The target is bacterial 2-C-methyl-D-erythritol 2,4-cyclodiphosphate synthase.

Target sequence: MRVGHGYDVHKLVEGRKLILGGVEIPHEKGLLGHSDADVLAHAIMDAILGAAALGDIGKHFPDTDDKFKGADSIKLLEHVGMLINEKKYTISNIDSTIIAQRPKLAPYIEKMRKNIANALNIEEDQVNIKATTEEGLGFTGKGEGIASHAVALIFKANS

Starting nanobody, numbered sequentially along its chain: QVQLQESGGGLVQAGESLRLSCAASGGTISDYRVGWFRQAPGKEREFVASINGKSGNTYAMDFVKGRFTISRDNSKNTLYLQMNSLKPEDTAVYYCAAVDRRRQLYHEDFVDYWGQGTQVTVSS

Here is the predicted structure of the unmutated complex.
């Protein structure tokens, strides 16, 4: 069995939609990035790629490639799931944390779980998502950005 | 142990439609992720589409985007592939496949159970 970890962070700015786990969340600011800046999806992709020793999302979906400009991060997550399966790996489970001072995320977590499980063709109980504040401390606590961590466990076919 | 039996293949003209069926026995398709692979002459077997037997969530490859629809009827323990706007490139043996519902179904090496295949030939 193999473990990987992912971390991502994006700045909160006016004029962007807030998208986490493929869910558009009502808020006065959204996340800045080349894609839809879905920090949870990105952390999960990096965890999966890391577990397979395939680098990170920047290697597979470079910002310099116009076919990924404005890309839906859930669709990129689908491609990562297919990529590791082609390498004869399958996903056991995923655990994750979203670090955000505001908005409150609890009402949206179940839909995020469903979106991620469907994108990876796994069951919802193989995906866990936690949300926490930063207690008003640092850039996340001051509402300057949102960060996410993820851990993925994968295993090789026939092992 | 589930057993899979395809039907509905045949010879058609480009632009026409076919519906493939896969009857399951010895197991319940709601316990599986089920789908279709195809193998054209001289090519490797490739994934086409899948459906979660319990939830009904589907995925199809881009090369069949908008043309093929996968579905299931759990009361009949049967999987379907509706193939519309067929092209000569769709000519292949089509295989029904199943894997445990908790696993992904993109690579043939993960398939636990195969059907025998049904020939689809699309003439121009």

Every structure and outcome here is a prediction, with no measurement behind it.

## Step 1: Tyr106

Problem: How would you characterise the impact of serine in place of the binder's Tyr106 on the bound state?

Solution: The modelled bound state is greatly destabilised. This CDR3 tyrosine lies against the target's Gly81, Met82, Asn85 and Asn121, whereas the serine variant cannot be placed reliably. Serine is probably too small to cover that patch, and the starting design remains the incumbent.

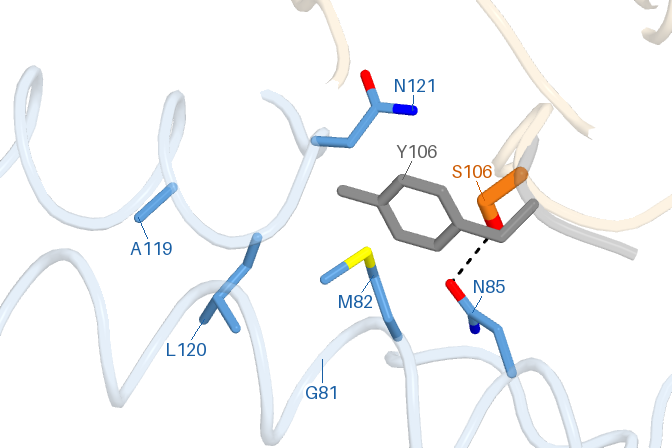
Serine (orange) in place of Tyr106 (gray), with target residues including Met82, Asn85 and Asn121 in blue. Only one of the repeated predictions is pictured each time, with dashes for its possible hydrogen bonds; the description keeps to bonds found in a majority of the models.

## Step 2: Arg33

Problem: Could I trouble you to assess whether lysine in place of Arg33 makes a better or a worse binder?

Solution: A better binder, by prediction, and the new incumbent. In CDR1, lysine still touches the target's Asn121 and hydrogen-bonds to its backbone. The bond to Asn121's side chain disappears here, as does binder Gln104's packing against it, so the contacts do not explain the gain.

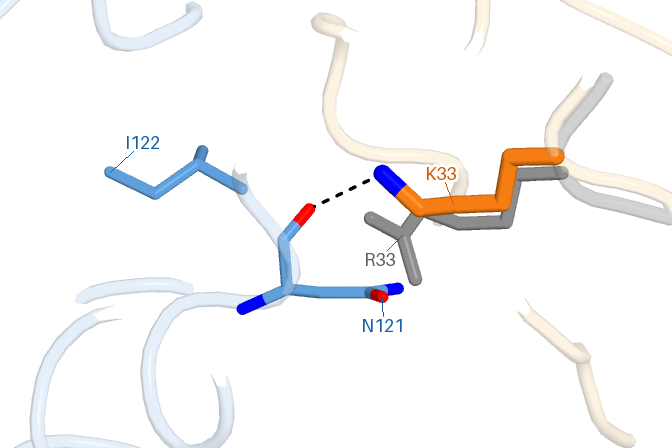
Lysine in place of Arg33, beside the target's Asn121 and Ile122.

## Step 3: Tyr106

Problem: Evaluate asparagine in place of Tyr106: better binder, worse binder, or equivalent?

Solution: A far worse predicted binder, with no dependable arrangement on the target. Asparagine can hydrogen-bond, but presumably cannot replace the broad ring lying across the target's Gly81 and Met82. Tyrosine stays.

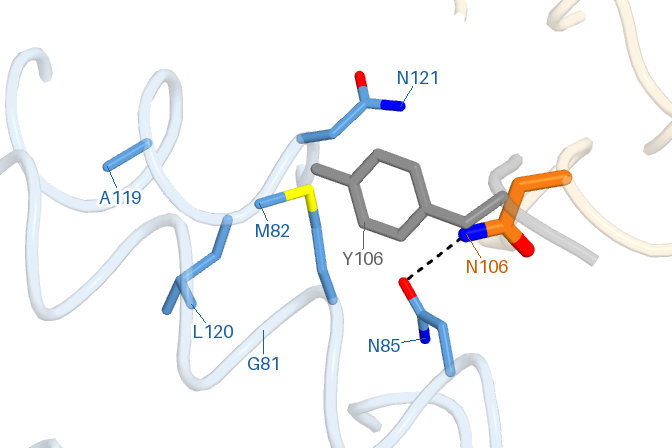
Asparagine in place of Tyr106, near the target's Gly81, Met82 and Asn85.

## Step 4: Tyr106

Problem: Could arginine in place of Tyr106 give the binder a tighter hold?

Solution: No, a much looser hold is expected, and the swap is dropped. The variant's contacts are uncertain. Arginine is large but flexible and charged, which suggests that size alone does not satisfy the surface around the target's Met82.

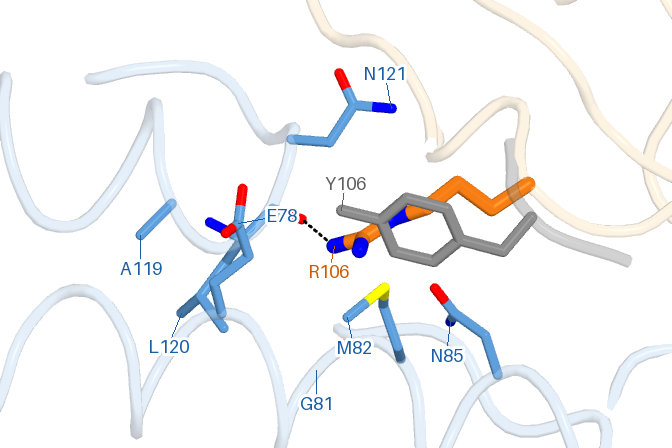
Arginine in place of Tyr106, near the target's Glu78, Met82 and Asn85.

## Step 5: Phe110

Problem: Should valine in place of Phe110 be considered a gain-of-binding variant?

Solution: Yes, it gains predicted binding and becomes the incumbent. This CDR3 position keeps contact with the target's Asn85, Lys88 and Ala157 while giving up Tyr89 and Thr90.

Elsewhere, binder Tyr59 and Gln104 gain hydrogen bonds to the target's Glu78 and Thr90 respectively, and binder Arg102 gains a salt bridge to target Glu123. Binder Ser50 loses its bond to target Asn121, and binder Asn57 its packing against target Asn118. The smaller side chain may let the loop settle differently.

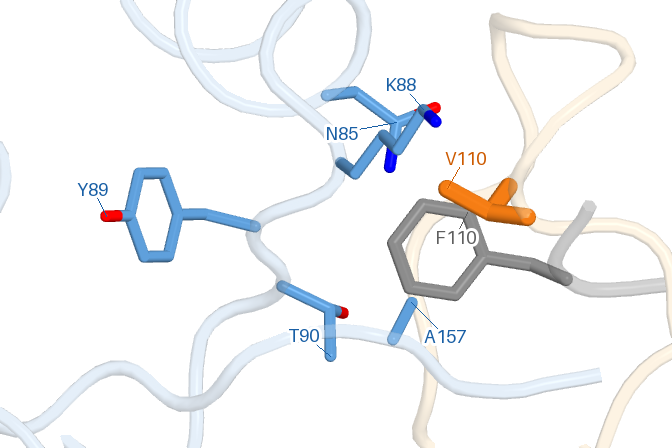
Valine in place of Phe110, with the target's Asn85, Lys88, Tyr89, Thr90 and Ala157.

## Step 6: Gln104

Problem: Consider histidine in place of Gln104. Does it raise, lower, or preserve binding?

Solution: It sharply lowers computed binding, so glutamine stays. From CDR3, glutamine hydrogen-bonds to the target's backbone at Gly81, Ile91 and Leu120 and rests against Ile91 and Ile122. Histidine yields no trustworthy complex, perhaps because a rigid ring cannot reproduce the amide's geometry.

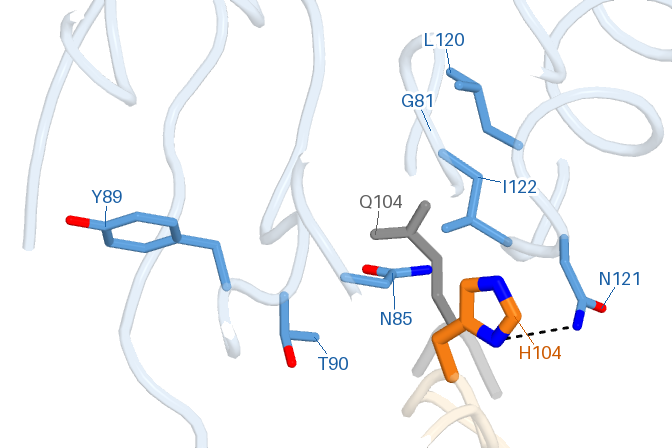
Histidine in place of Gln104, near the target's Gly81, Thr90, Leu120 and Ile122.

## Step 7: Lys33

Problem: What does threonine in place of Lys33 do to the bound state?

Solution: The predicted bound state is strongly destabilised, and lysine is kept. In the incumbent, lysine bonds to both backbone and side chain of the target's Asn121. The variant's placement is unresolved, but threonine is probably too short to span that distance.

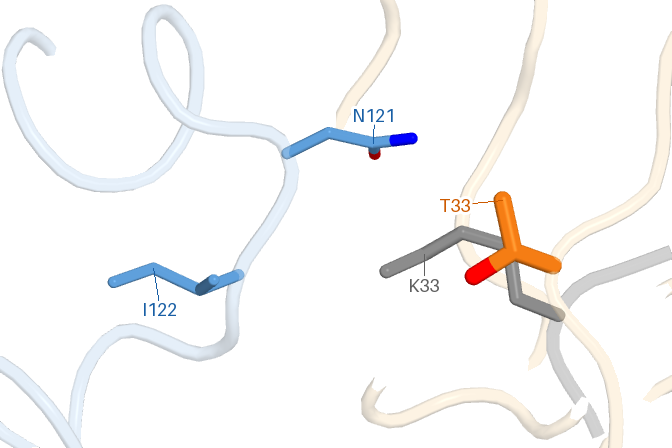
Threonine in place of Lys33, with the target's Asn121 and Ile122.

## Step 8: Leu105

Problem: Does asparagine in place of Leu105 make this a better or a worse binder?

Solution: A much worse binder is predicted, so leucine remains. This CDR3 residue only grazes the target's Asn85 and Asn121, and such light contact does not explain why the variant has no clear placement. A hydrophobic side chain here may support the loop itself.

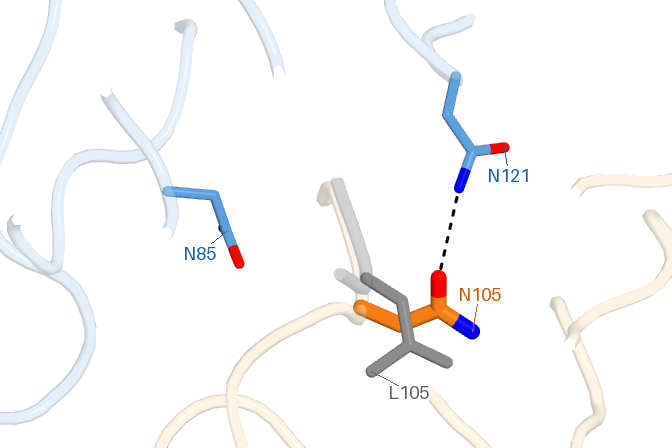
Asparagine in place of Leu105, with the target's Asn85 and Asn121.

## Step 9: Tyr106

Problem: With Val110 now present, is arginine in place of Tyr106 better, worse, or equivalent?

Solution: Far worse again in predicted binding, and the incumbent stands. Tyrosine now adds a hydrogen bond to the backbone of the target's Ala119, while arginine still gives no credible fit. The preference for the ring seems to outlast the change nearby.

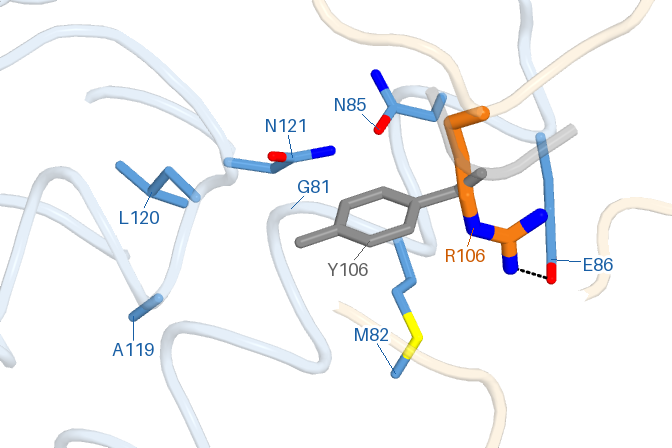
Arginine in place of Tyr106, near the target's Met82, Asn85, Glu86 and Ala119.

## Step 10: Ser50

Problem: Could glutamine in place of Ser50 tighten the binder's hold?

Solution: No, the modelled hold is far looser, and serine stays. This CDR2 residue merely brushes the target's Asn121, so lost contacts offer little explanation. Glutamine may crowd a narrow space, though the variant's structure is too uncertain to tell.

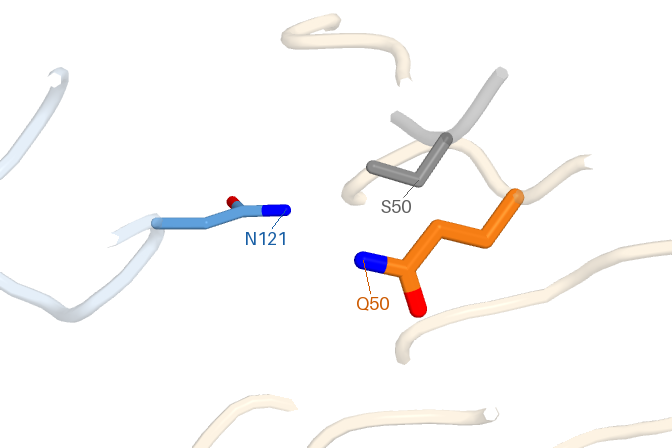
Glutamine in place of Ser50, beside the target's Asn121.

## Step 11: Tyr59, Arg103 and Asp109

Problem: Do isoleucine in place of Tyr59, serine in place of Arg103 and tryptophan in place of Asp109 make a gain-of-binding variant?

Solution: No, it loses much predicted binding and is discarded. In the incumbent, CDR2's Tyr59 bonds to target Glu78 and touches target Met82, while CDR3's Arg103 and Asp109 meet the target's Phe155 and Lys88 respectively. Isoleucine lacks tyrosine's hydroxyl, but the new contacts are unknown and no single swap can be blamed.

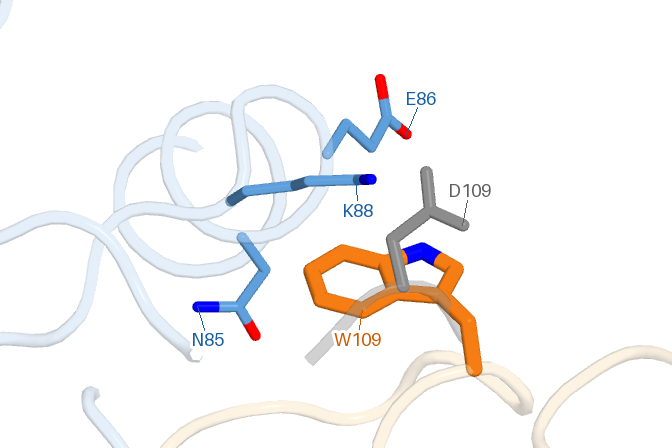
Tryptophan in place of Asp109, with the target's Asn85, Glu86 and Lys88.

## Step 12: Arg102, His107 and Val110

Problem: Consider glutamate in place of Arg102, lysine in place of His107 and threonine in place of Val110. Is binding raised, lowered, or preserved?

Solution: Computed binding is greatly lowered, with no convincing complex, and none of these CDR3 swaps is kept. Arg102 forms salt bridges with the target's Glu123 and Asp125, which would probably repel glutamate. Disturbing His107's contacts with target Asn85 and Glu86, or making position 110 polar, could also contribute.

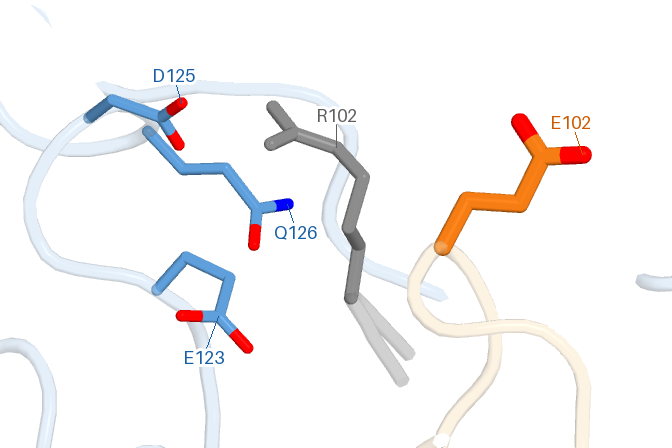
Glutamate in place of Arg102, with the target's Glu123, Asp125 and Gln126.

## Step 13: Val110

Problem: How would you characterise the bound state with leucine in place of Val110?

Solution: It is destabilised in the model, so valine stays. Leucine still meets the target's Lys88 and Ala157 but loses Asn85. Binder Arg102, Gln104 and Tyr106 also lose bonds to the target's Glu123, Thr90 and Ala119 respectively. The first two arrived with valine, suggesting that extra bulk here shifts the loop.

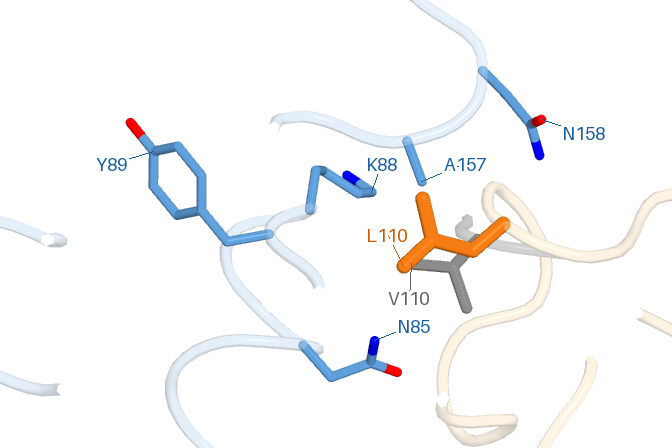
Leucine in place of Val110, near the target's Asn85, Lys88 and Ala157.

## Step 14: Leu105, Asp109 and Asp112

Problem: Would you expect a better or a worse binder from histidine in place of Leu105, glycine in place of Asp109 and asparagine in place of Asp112?

Solution: A far worse one is predicted, and the incumbent holds. Within CDR3, Asp109 leans on the target's Lys88, while Leu105 and Asp112 hardly reach the target. These contacts do not explain why the variant cannot be positioned, though glycine's flexibility or histidine's polarity might unsettle the loop.

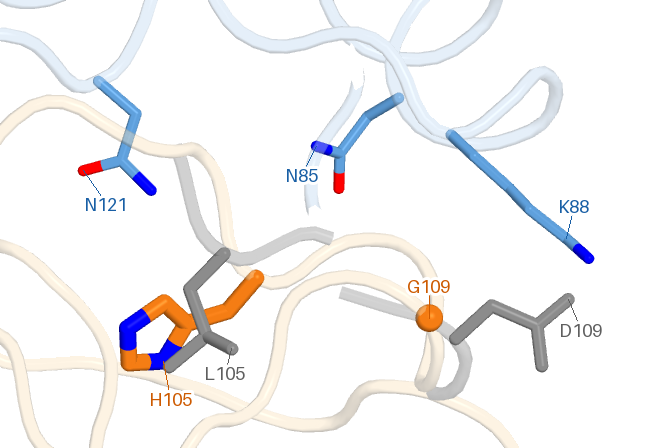
Glycine in place of Asp109 and histidine in place of Leu105, overlaid on the incumbent's pose with the target's Asn85, Lys88 and Asn121.

## Step 15: Lys33, Arg103 and Gln104

Problem: Evaluate serine in place of Lys33 with phenylalanine in place of both Arg103 and Gln104: better, worse, or equivalent?

Solution: Much worse in computed binding, with no reliable structure, so all are dropped. Phenylalanine might suit the target's Phe155 beside binder position 103, but it cannot make Gln104's side-chain hydrogen bonds. Serine probably falls short of target Asn121. The effects cannot be separated.

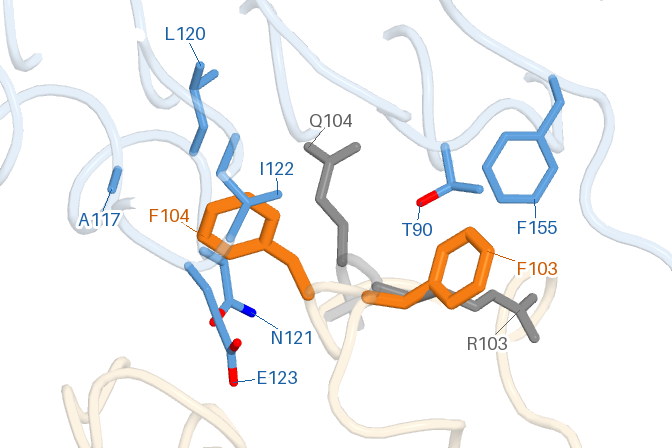
Phenylalanine in place of Arg103 and Gln104, overlaid on the incumbent's pose near the target's Thr90, Leu120, Ile122 and Phe155.

## Step 16: Arg102, Leu105 and Asp109

Problem: Could lysine in place of Arg102, isoleucine in place of Leu105 and serine in place of Asp109 give a tighter hold?

Solution: Yes, a tighter hold is predicted, and this becomes the incumbent. Lys102 keeps the salt bridge to target Asp125 but loses the one to Glu123. Ile105 remains hydrophobic and scarcely in contact. Ser109 still touches target Lys88 and adds hydrogen bonds to the target's Asn85 backbone and, through its own backbone, to target Asn158.

Elsewhere, binder Ser50 bonds to target Asn121, framework Asp62 pairs with target Lys75, and binder Tyr106 reaches target Leu120, although binder Gln104 loses its bond to target Thr90. Serine's new bonds may help, but the credit belongs to the set.

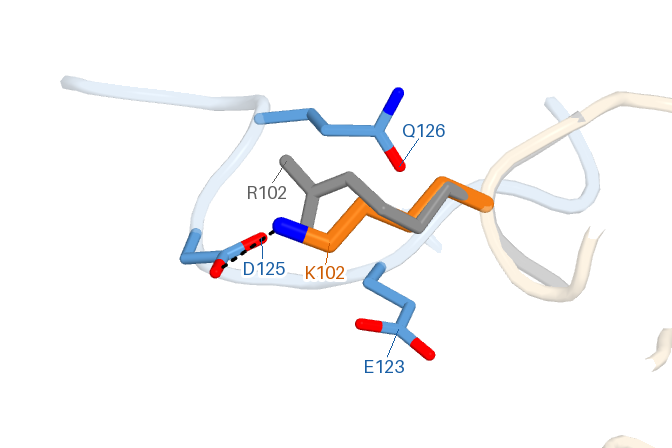
Lysine in place of Arg102, with the target's Glu123, Asp125 and Gln126.

## Step 17: Ser50

Problem: Should proline in place of Ser50 count as a gain-of-binding variant?

Solution: No, predicted binding falls steeply, and serine stays. Serine now hydrogen-bonds to the target's Asn121, whereas the variant finds no well-defined position. Proline has no hydroxyl and may also distort the binder's backbone.

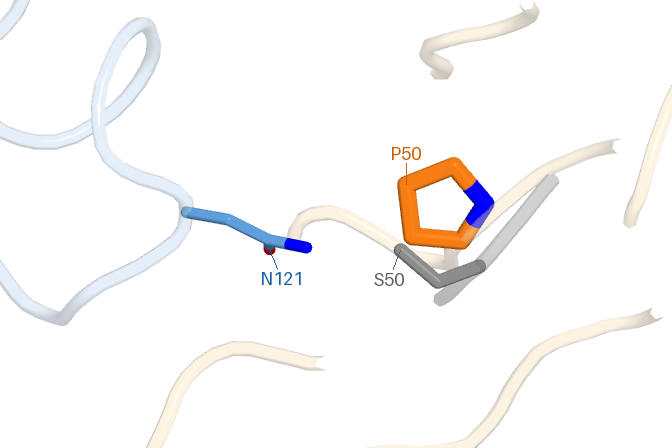
Proline in place of Ser50, overlaid on the incumbent's pose beside the target's Asn121.

## Step 18: Ser50, Arg103 and Ile105

Problem: Consider leucine in place of Ser50, glycine in place of Arg103 and glutamine in place of Ile105. Do they raise, lower, or preserve binding?

Solution: They greatly lower expected binding and are discarded. The side chains that bond to target Asn121 and rest on target Phe155 are removed, and position 105 turns polar. Any of these could matter, and the new contacts cannot be determined.

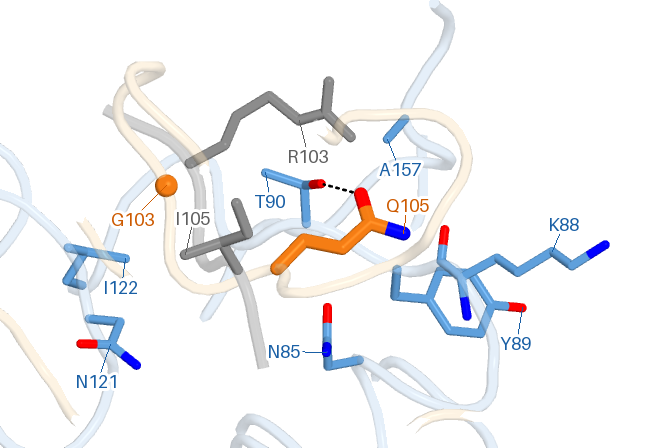
Glutamine in place of Ile105 and glycine in place of Arg103, near the target's Asn85, Thr90 and Asn121.

## What the target wants

The best design comes from step 16 and carries Lys33, Lys102, Ile105, Ser109 and Val110. It is predicted to bind far better than the start, with moderate confidence in its interface.

Final sequence: QVQLQESGGGLVQAGESLRLSCAASGGTISDYKVGWFRQAPGKEREFVASINGKSGNTYAMDFVKGRFTISRDNSKNTLYLQMNSLKPEDTAVYYCAAVDRKRQIYHESVVDYWGQGTQVTVSS

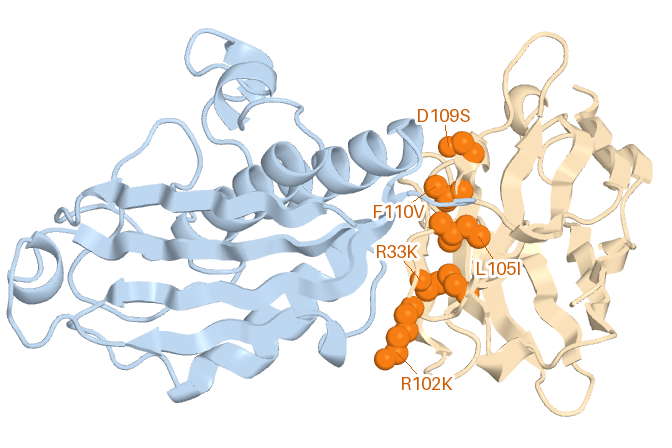
The final complex, with the target pale blue, the binder pale orange and side chains that differ from the start as orange spheres.

The predictions favor an interface carried by the binder's Gln104, whose amide bonds to the target's backbone, and Tyr106, whose ring covers the target helix around Gly81, Met82 and Asn85. They favor a long lysine at binder position 33 and a small serine at 50, both bonding to target Asn121, and compact valine over leucine or phenylalanine at 110.

With less certainty, since the evidence comes from combined swaps, they favor a positive charge at 102 facing the target's Glu123 and Asp125, and serine at 109. They disfavor serine, asparagine or arginine at 106, rings at 104, short side chains at 33, polar ones at 105, and bulk or proline at 50.